Biochemist: How does a small binder cover a surface that is both greasy and charged? The target, a DUF2007 domain-containing protein from Pseudomonadota, exposes aliphatic and aromatic side chains among carboxylates and arginines. Our starting design is a 75-residue minibinder.

Target sequence: MLLIYTAANLMEAQLLVGLLARAGIAAEVMNRYAQGATGELPVDQARPQIWLERDSDKSRALEIVRDYEATPATSDWIYCRHCRERNPDNFELCWKCGEPLQG

Starting binder: SRSIIRALFRLIQIASGKNQRYFSSGLGNEDESRLGYFSEDIIEQFIEQLEQEPDSEEVRMALFMLRRILKRLQQ

Computed backbone of the complex, before any changes:
Amino acid sequence: MLLIYTAANLMEAQLLVGLLARAGIAAEVMNRYAQGATGELPVDQARPQIWLERDSDKSRALEIVRDYEATPATSDWIYCRHCRERNPDNFELCWKCGEPLQG
Amino acid sequence: SRSIIRALFRLIQIASGKNQRYFSSGLGNEDESRLGYFSEDIIEQFIEQLEQEPDSEEVRMALFMLRRILKRLQQ
């Protein structure tokens, strides 16, 4: 097994495992809070780690991780015509009022 | 909580196809259902984590999207 990424939180770790699985790459999350549940002196914030099952997938997995990290964490915005609330530009309905958003 | 929101907005960008290089080579016509590679269990875990976060506009946006994705997967 090979460590390829330390995620900021469990949600990011699960997202990356899903992306890797879609590419046919077996990986698992090693979750330090299952070990760090001692609760007394966490040496290092219990951040989840992603481990490849097969070392031969390393190059493909690192490419996926690199492209994930290159994806912007922010979205372009569109504004609801009804309530003027901002929405990510890929929403179909306004998150606040439920009215359809127009492209 | 900001790092959780950043991961979700990256998910939204990936689901919208802005990073399609990895998905189109292996999937045929699943490009429009790009969220299908996340199982119902994973989406439920995302929702549960966000429900434990302090209430905010960004958390509300993310929950709205995830709940709609979950509905589509359950159909």
């Amino acid at each position: 097994m090979l460590l390829i990424y330390t995620a900021a939180n469990l949600m990011e770790a699960q997202l990356l495992v899903g992306l890797l699985a879609r590419a046919g790459i077996a990986a698992e999350v090693m979750n330090r809070y299952a070990q760090g549940a001692t609760g007394e002196l966490p040496v290092d914030q219990a951040r989840p780690q992603i481990w490849l099952e097969r070392d031969s997938d390393k190059s493909r997995a690192l490419e996926i991780v690199r492209d994930y990290e290159a994806t912007p964490a922010t979205s372009d915005w569109i504004y609801c015509r009804h309530c003027r609330e901002r929405n990510p530009d890929n929403f179909e309905l306004c998150w606040k009022c439920g009215e359809p958003l127009q492209g | 909580s900001r790092s959780i929101i950043r991961a979700l907005f990256r998910l939204i960008q990936i689901a919208s196809g802005k990073n399609q290089r990895y998905f189109s080579s292996g999937l045929g016509n699943e490009d429009e259902s790009r969220l299908g590679y996340f199982s119902e269990d994973i989406i439920e875990q995302f929702i549960e984590q966000l429900e434990q976060e302090p209430d905010s506009e960004e958390v509300r946006m993310a929950l709205f999207m995830l709940r709609r994705i979950l509905k589509r997967l359950q159909q």

Structural biologist: All the structures and binding effects we discuss are computed, not measured. The binder's first helix runs across the target's Met11, Leu15 and Tyr68, while its fourth meets an aromatic patch around Phe91 and Trp95. Each variant is built on, and compared with, the best so far, which we call the working design.

Biochemist: Take R72K. The binder's Arg72, in the fourth helix, has no lasting contact with the target.

Structural biologist: The ranking is essentially unchanged. Lysine makes no lasting contact either and keeps the charge, so the target probably sees little difference.

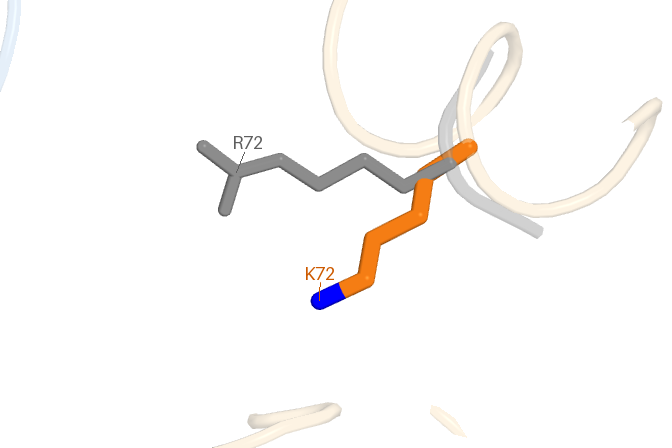
R72K, with the old binder overlaid on the new pose; close-ups show old side chains in gray, new ones in orange and target residues in blue, though none is near enough here. Throughout, dashed lines are the polar contacts of just the one model drawn; the text follows the consensus of the predictions, so the two can differ.

Biochemist: What about R10M? Arg10, in the binder's first helix, forms a salt bridge with the target's Glu12, lies against Tyr68, Thr71 and Ala73, and hydrogen-bonds to the Thr71 backbone.

Structural biologist: Predicted binding stays about level. Methionine gives up the polar bonds but fits against the target's Leu15, Tyr68 and Thr71, and the binder's Arg6 now bonds to the Thr71 backbone. Those gains may offset the loss.

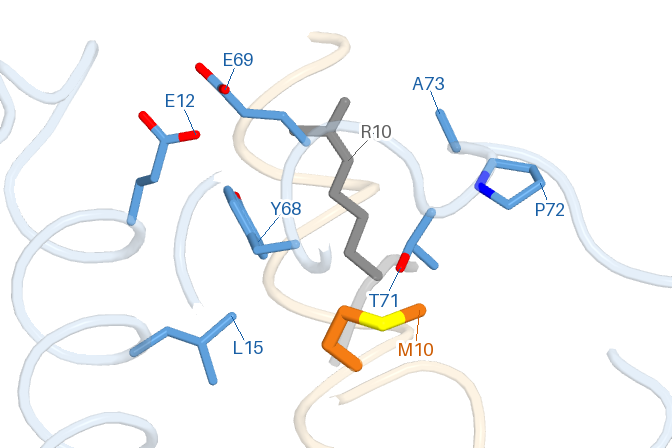
R10M among target residues including Glu12, Leu15, Tyr68 and Thr71.

Biochemist: L8V shortens a first-helix residue that rests on the target's Met11.

Structural biologist: It ranks about the same. Valine falls short of Met11, suggesting that this contact contributes little. The starting sequence remains the working design.

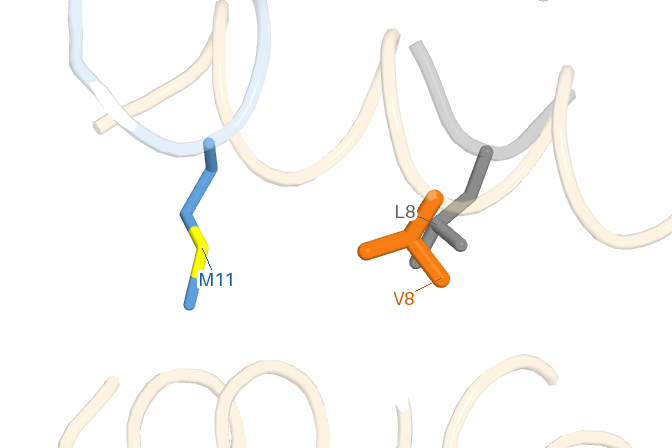
L8V beside the target's Met11.

Biochemist: And I12K? The binder's Ile12, also in the first helix, only grazes the target's Asn90 and Phe91.

Structural biologist: This variant is predicted to bind far better and becomes the working design. Lysine lies along Asn90 and Phe91 and forms a salt bridge with the target's Glu92. It probably suits the spot because its methylene groups can cover an aromatic ring while its charged tip reaches the carboxylate beyond.

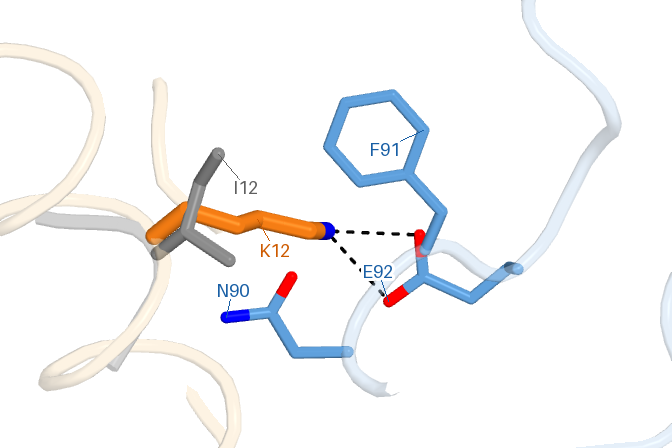
I12K with the target's Asn90, Phe91 and Glu92.

Biochemist: Consider A7M + K18G + L35M. The binder's Ala7 touches the target's Glu12. In the binder's loops, Lys18 hydrogen-bonds to the target's Asp89 backbone, and Leu35 rests on Arg22 and bonds backbone to backbone with Leu19.

Structural biologist: Predicted binding is much weaker. Met7 reaches the target's Met11, Glu12 and Leu15, but both loop positions let go, the pose shifts, and the first helix loses the target's Asn9. Crowding or looser loops could be responsible; the changes cannot be separated.

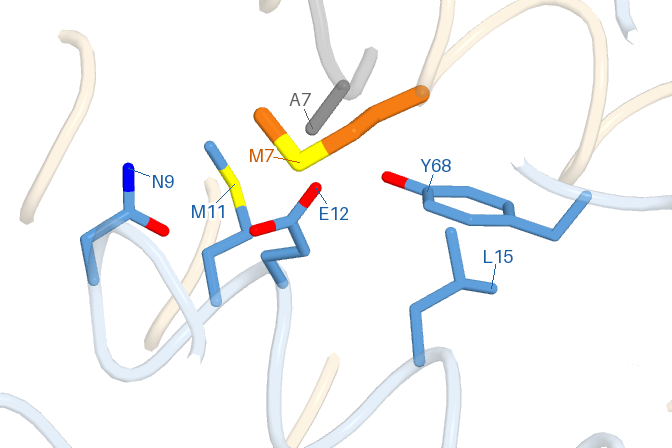
A7M near target residues including Asn9, Met11, Glu12 and Leu15.

Biochemist: What happens with R10K + R34M + Y37M? The binder's Arg10 pairs with the target's Glu12 and now bonds to the Glu69 and Thr71 backbones. Loop residue Arg34 brushes the target's Arg22, while Tyr37 covers Val17 and Gly18 and bonds through its backbone to Gln14.

Structural biologist: The predicted effect is negative. Lys10 bonds to the target's Tyr68 and Glu69 backbones but misses Glu12. Met34 has no stable contact, and Met37 moves onto Gly18 and Leu19 without the Gln14 bonds. That loop displacement may matter, though no single change can be blamed.

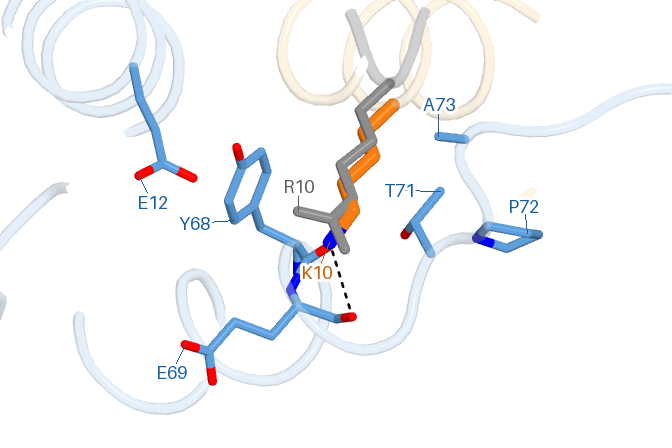
R10K with target residues including Glu12, Tyr68, Glu69 and Thr71.

Biochemist: How does Y37L fare alone, replacing that same ring over the target's Val17 and Gly18?

Structural biologist: There is no appreciable predicted effect. Leucine retains the Val17 contact and the backbone bonds to Gln14. The ring seems dispensable as long as the loop stays seated.

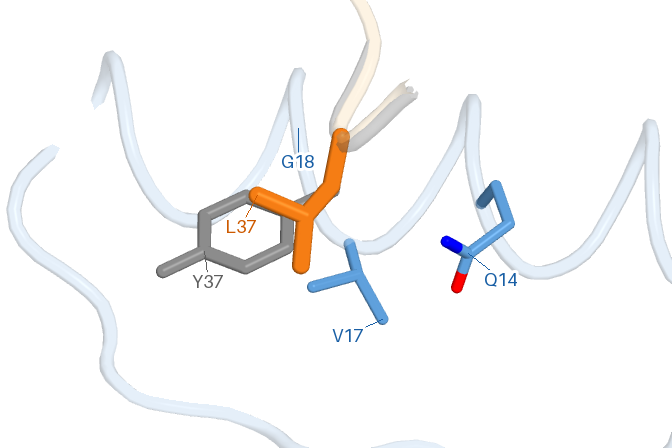
Y37L with the target's Gln14, Val17 and Gly18.

Biochemist: Then F38Y + I42V + F46M. The binder's loop residue Phe38 contacts the target's Met11, Gln14 and Leu15. From the third helix, Ile42 meets Leu10 and Gln14, and Phe46 meets Leu10 and Met11.

Structural biologist: It ranks worse. Tyr38 bonds to the target's Leu15 backbone and lies on Leu15 and Gly18, Val42 keeps only Gln14, and Met46 touches Met11 and Leu15. Both smaller side chains leave Leu10, so poorer hydrophobic coverage is a plausible cause for the set as a whole.

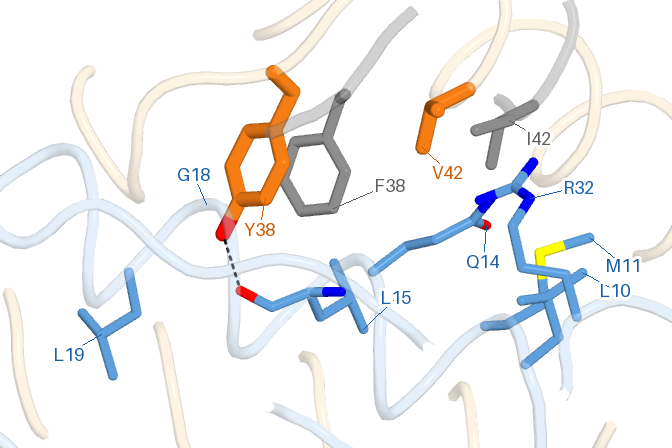
F38Y and I42V with target residues including Leu10, Met11, Gln14 and Leu15.

Biochemist: What of S3E + L11I + Y22F? In the binder's first helix, Ser3 hydrogen-bonds to the target's Asn9 and Leu11 sits on Leu15. Tyr22, in its second helix, leans on the target's Asp67.

Structural biologist: This is expected to be a weaker binder. Glu3 touches the target's Ala8 and keeps only its backbone bond to Asn9. Ile11 still meets Leu15, and Phe22 spreads over Leu19, Asp67 and Tyr68. The lost side-chain bond or the altered shape at position 11 might outweigh that broader contact.

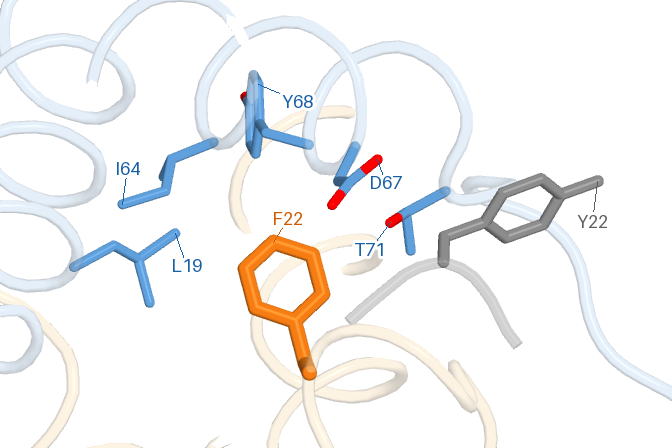
Y22F, with the old binder overlaid on the new pose, near target residues including Leu19, Asp67 and Tyr68.

Biochemist: And L11I by itself, at that contact with the target's Leu15?

Structural biologist: Predicted binding is weaker. Isoleucine touches Leu15 too, so the contacts offer no explanation. Branching next to the backbone may suit the helix or the local fit less well. This change could account for the previous variant's decline.

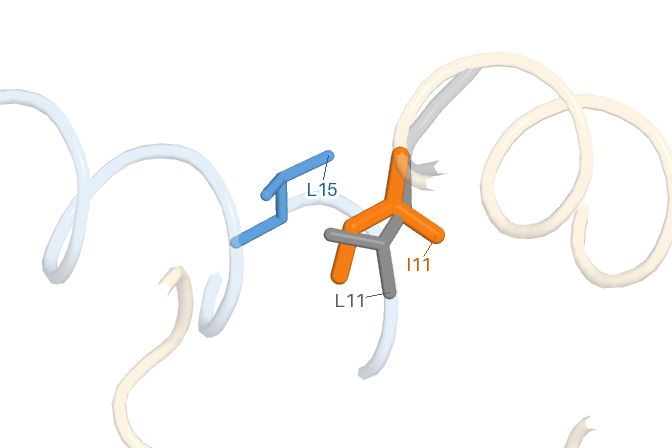
L11I against the target's Leu15.

Biochemist: Take K12W + F23Y + Y37A. The binder's Lys12 spans the target's Asn90, Phe91 and Glu92; second-helix Phe23 touches Leu19 and Asp67; and Tyr37 holds Gln14, Val17 and Gly18.

Structural biologist: The variant ranks far worse. Trp12 covers Asn90 and Phe91 and hydrogen-bonds to Asn90, but cannot form the salt bridge. Tyr23 turns to the target's Arg22, and Ala37 scarcely reaches Gly18. Losing both the charge pair and the loop's grip probably hurts, in unknown proportions.

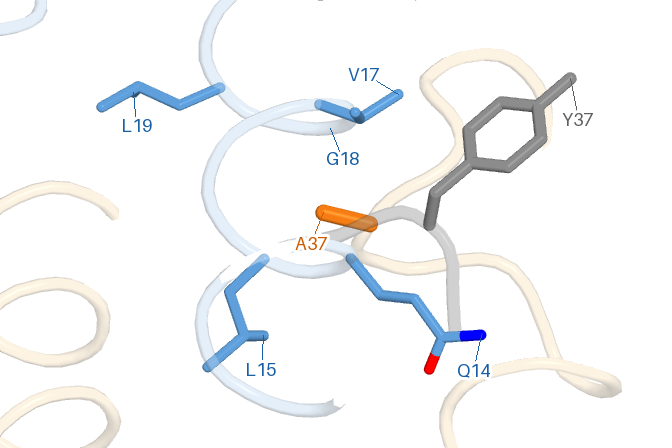
Y37A with target residues including Gln14, Val17 and Gly18.

Biochemist: How about R6K + I43T + E57D? The binder's Arg6 touches the target's Ala73, and Ile43 skims Met11. Glu57, in the fourth helix, forms a salt bridge with the target's Arg86, close to Glu85.

Structural biologist: It is predicted to bind worse. Lys6 keeps Ala73, while Thr43 makes no lasting contact. The shorter Asp57 loses Arg86 yet remains near Glu85. Keeping the repulsion without the attraction is a likely cost, although the other changes may contribute.

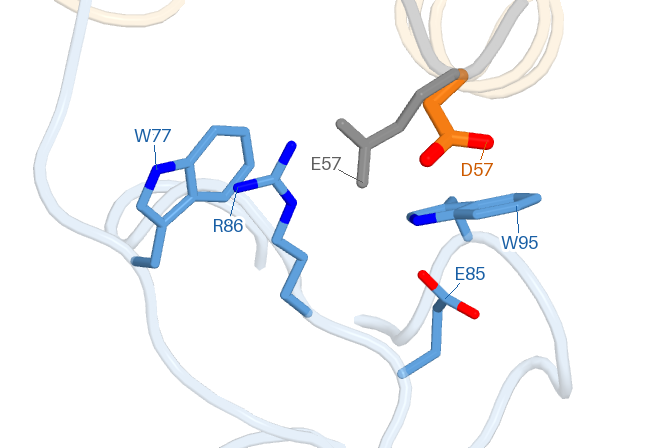
E57D with the target's Trp77, Glu85, Arg86 and Trp95.

Biochemist: R68P replaces a fourth-helix arginine that lies against the target's Leu93. What follows?

Structural biologist: The predicted effect is strongly negative. The Leu93 contact disappears and the pose shifts, with first-helix contacts lost too. Proline lacks the amide hydrogen that a helix needs, so it probably distorts the segment facing the aromatic patch.

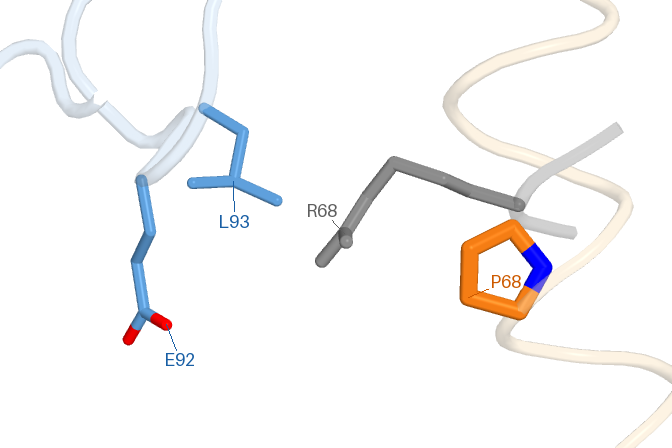
R68P near the target's Glu92 and Leu93.

Biochemist: Now R10I + R34L + R60H. The binder's Arg10 has its polar bonds to the target's Glu12, Glu69 and Thr71, Arg34 is just within reach of Arg22, and fourth-helix Arg60 rests on Trp95.

Structural biologist: We expect a much weaker binder. Ile10 touches the target's Leu15, Tyr68 and Thr71, Leu34 meets Arg22, and His60 keeps Trp95, but the pose shifts. Methionine was tolerated at position 10 in the starting design, so lost polar bonds alone are an uncertain explanation. Isoleucine's branching, or removing so much positive charge, may matter.

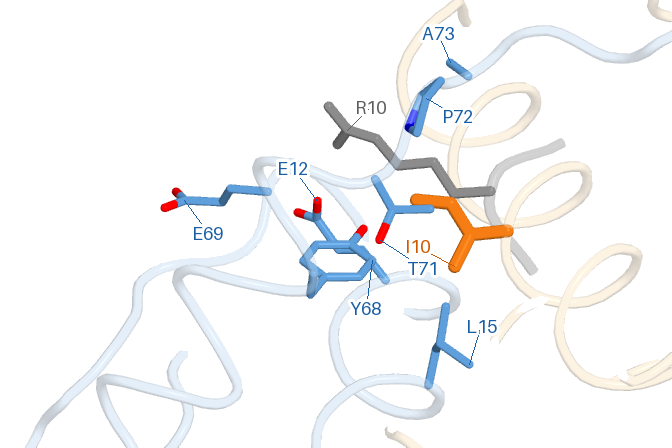
R10I among target residues including Glu12, Leu15, Tyr68 and Thr71.

Biochemist: What does Y22E do, where the binder's tyrosine leans on the target's Asp67?

Structural biologist: The ranking hardly moves. Glutamate makes only glancing contact with Asp67, perhaps staying far enough away to limit repulsion. The tyrosine apparently adds little.

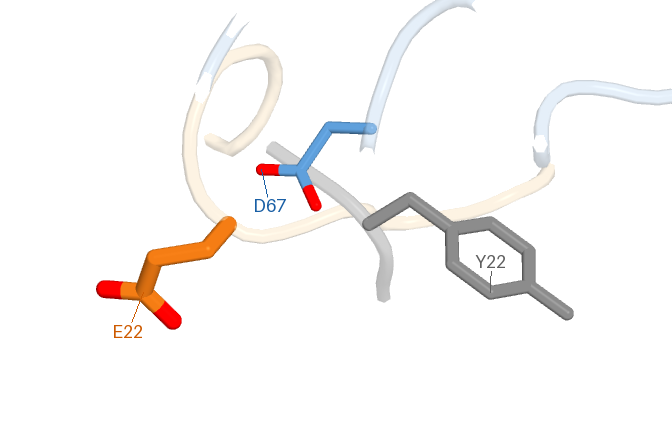
Y22E beside the target's Asp67, with the old binder overlaid on the new pose.

Biochemist: E57R reverses the charge of the binder residue paired with the target's Arg86 and adjacent to Glu85.

Structural biologist: Predicted binding is far weaker. Arg57 forms a salt bridge with Glu85 and touches Trp95, but sits near the like-charged Arg86. The pose shifts, and the binder's Ile4 leaves the target's Asn9 and Met11. Together with the aspartate variant, this suggests that pairing with Arg86 helps set the binder's position.

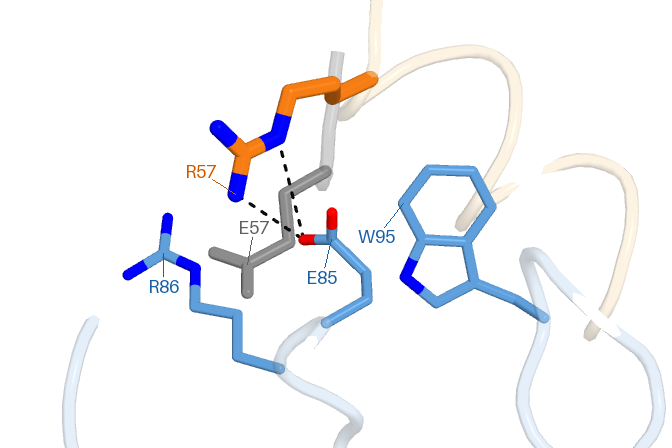
E57R with the target's Glu85, Arg86 and Trp95, the old binder overlaid on the new pose.

Biochemist: And K12E, at the lysine that lies on the target's Asn90 and Phe91 and pairs with Glu92?

Structural biologist: It ranks much worse, and the predicted pose is too uncertain to describe its contacts. Repulsion from Glu92 is the natural inference, consistent with the gain from lysine.

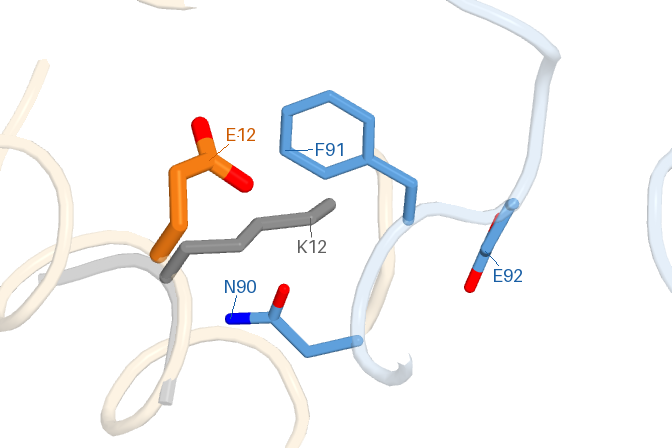
K12E with the target's Asn90, Phe91 and Glu92.

Biochemist: Consider A7T + R10K + Y22F. The binder's Ala7 touches the target's Glu12, Arg10 bonds to Glu12 and the Glu69 and Thr71 backbones, and Tyr22 contacts Asp67.

Structural biologist: This one is predicted to bind better and becomes the working design. Thr7 hydrogen-bonds to the target's Asn9 and touches Met11 and Glu12. Lys10 bonds to the Tyr68 and Glu69 backbones, and Phe22 nestles against Leu19, Ile64, Asp67 and Tyr68. The added hydrogen bond and wider hydrophobic contact may both help. Still, R10K and Y22F each appeared in variants that ranked worse, and A7T is never seen alone, so the credit belongs to the combination.

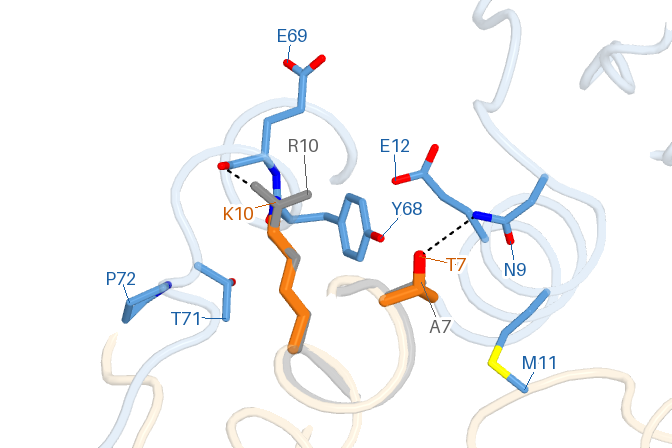
R10K and A7T with target residues including Asn9, Glu12, Tyr68 and Glu69.

Biochemist: Which design comes out best overall?

Structural biologist: That last variant, which carries A7T + R10K + I12K + Y22F. It ranks far better than the start, and its interface is predicted with confidence.

Final binder: SRSIIRTLFKLKQIASGKNQRFFSSGLGNEDESRLGYFSEDIIEQFIEQLEQEPDSEEVRMALFMLRRILKRLQQ

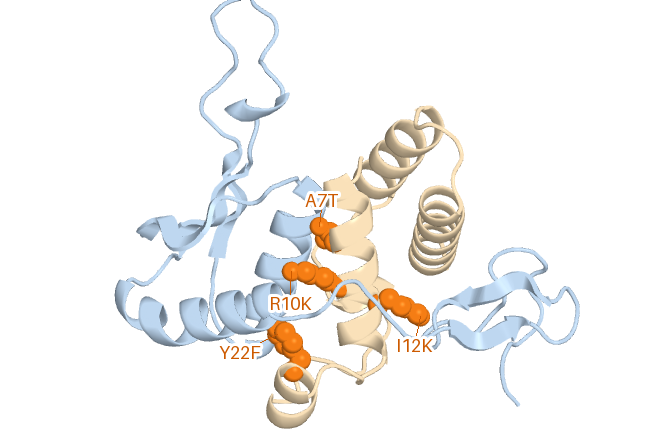
The final complex, with the target in pale blue, the binder in pale orange and side chains that differ from the start as orange spheres.

Biochemist: So what does this target want from a binder?

Structural biologist: The predictions most clearly favor lysine at binder position 12, lying across the target's Phe91 to reach Glu92. They also favor glutamate at 57, long enough to pair with the target's Arg86, and leucine at 11 against Leu15. An intact fourth helix presents the binder's Met61 and Phe64 to the target's Phe91 and Trp95, though neither position was varied.

With less certainty, since these changes came in groups, they favor small hydroxyl side chains at binder positions 3 and 7 beside the target's Asn9, lysine at 10 near backbone carbonyls, phenylalanine at 22, and bulky hydrophobic residues at 38, 42 and 46. Position 37 accepts tyrosine or leucine, both of which keep the backbone bonded to the target's Gln14, and positions 8 and 72 tolerate conservative changes. The predictions argue against an acid at binder position 12, arginine at 57, isoleucine at 11 and proline within the fourth helix.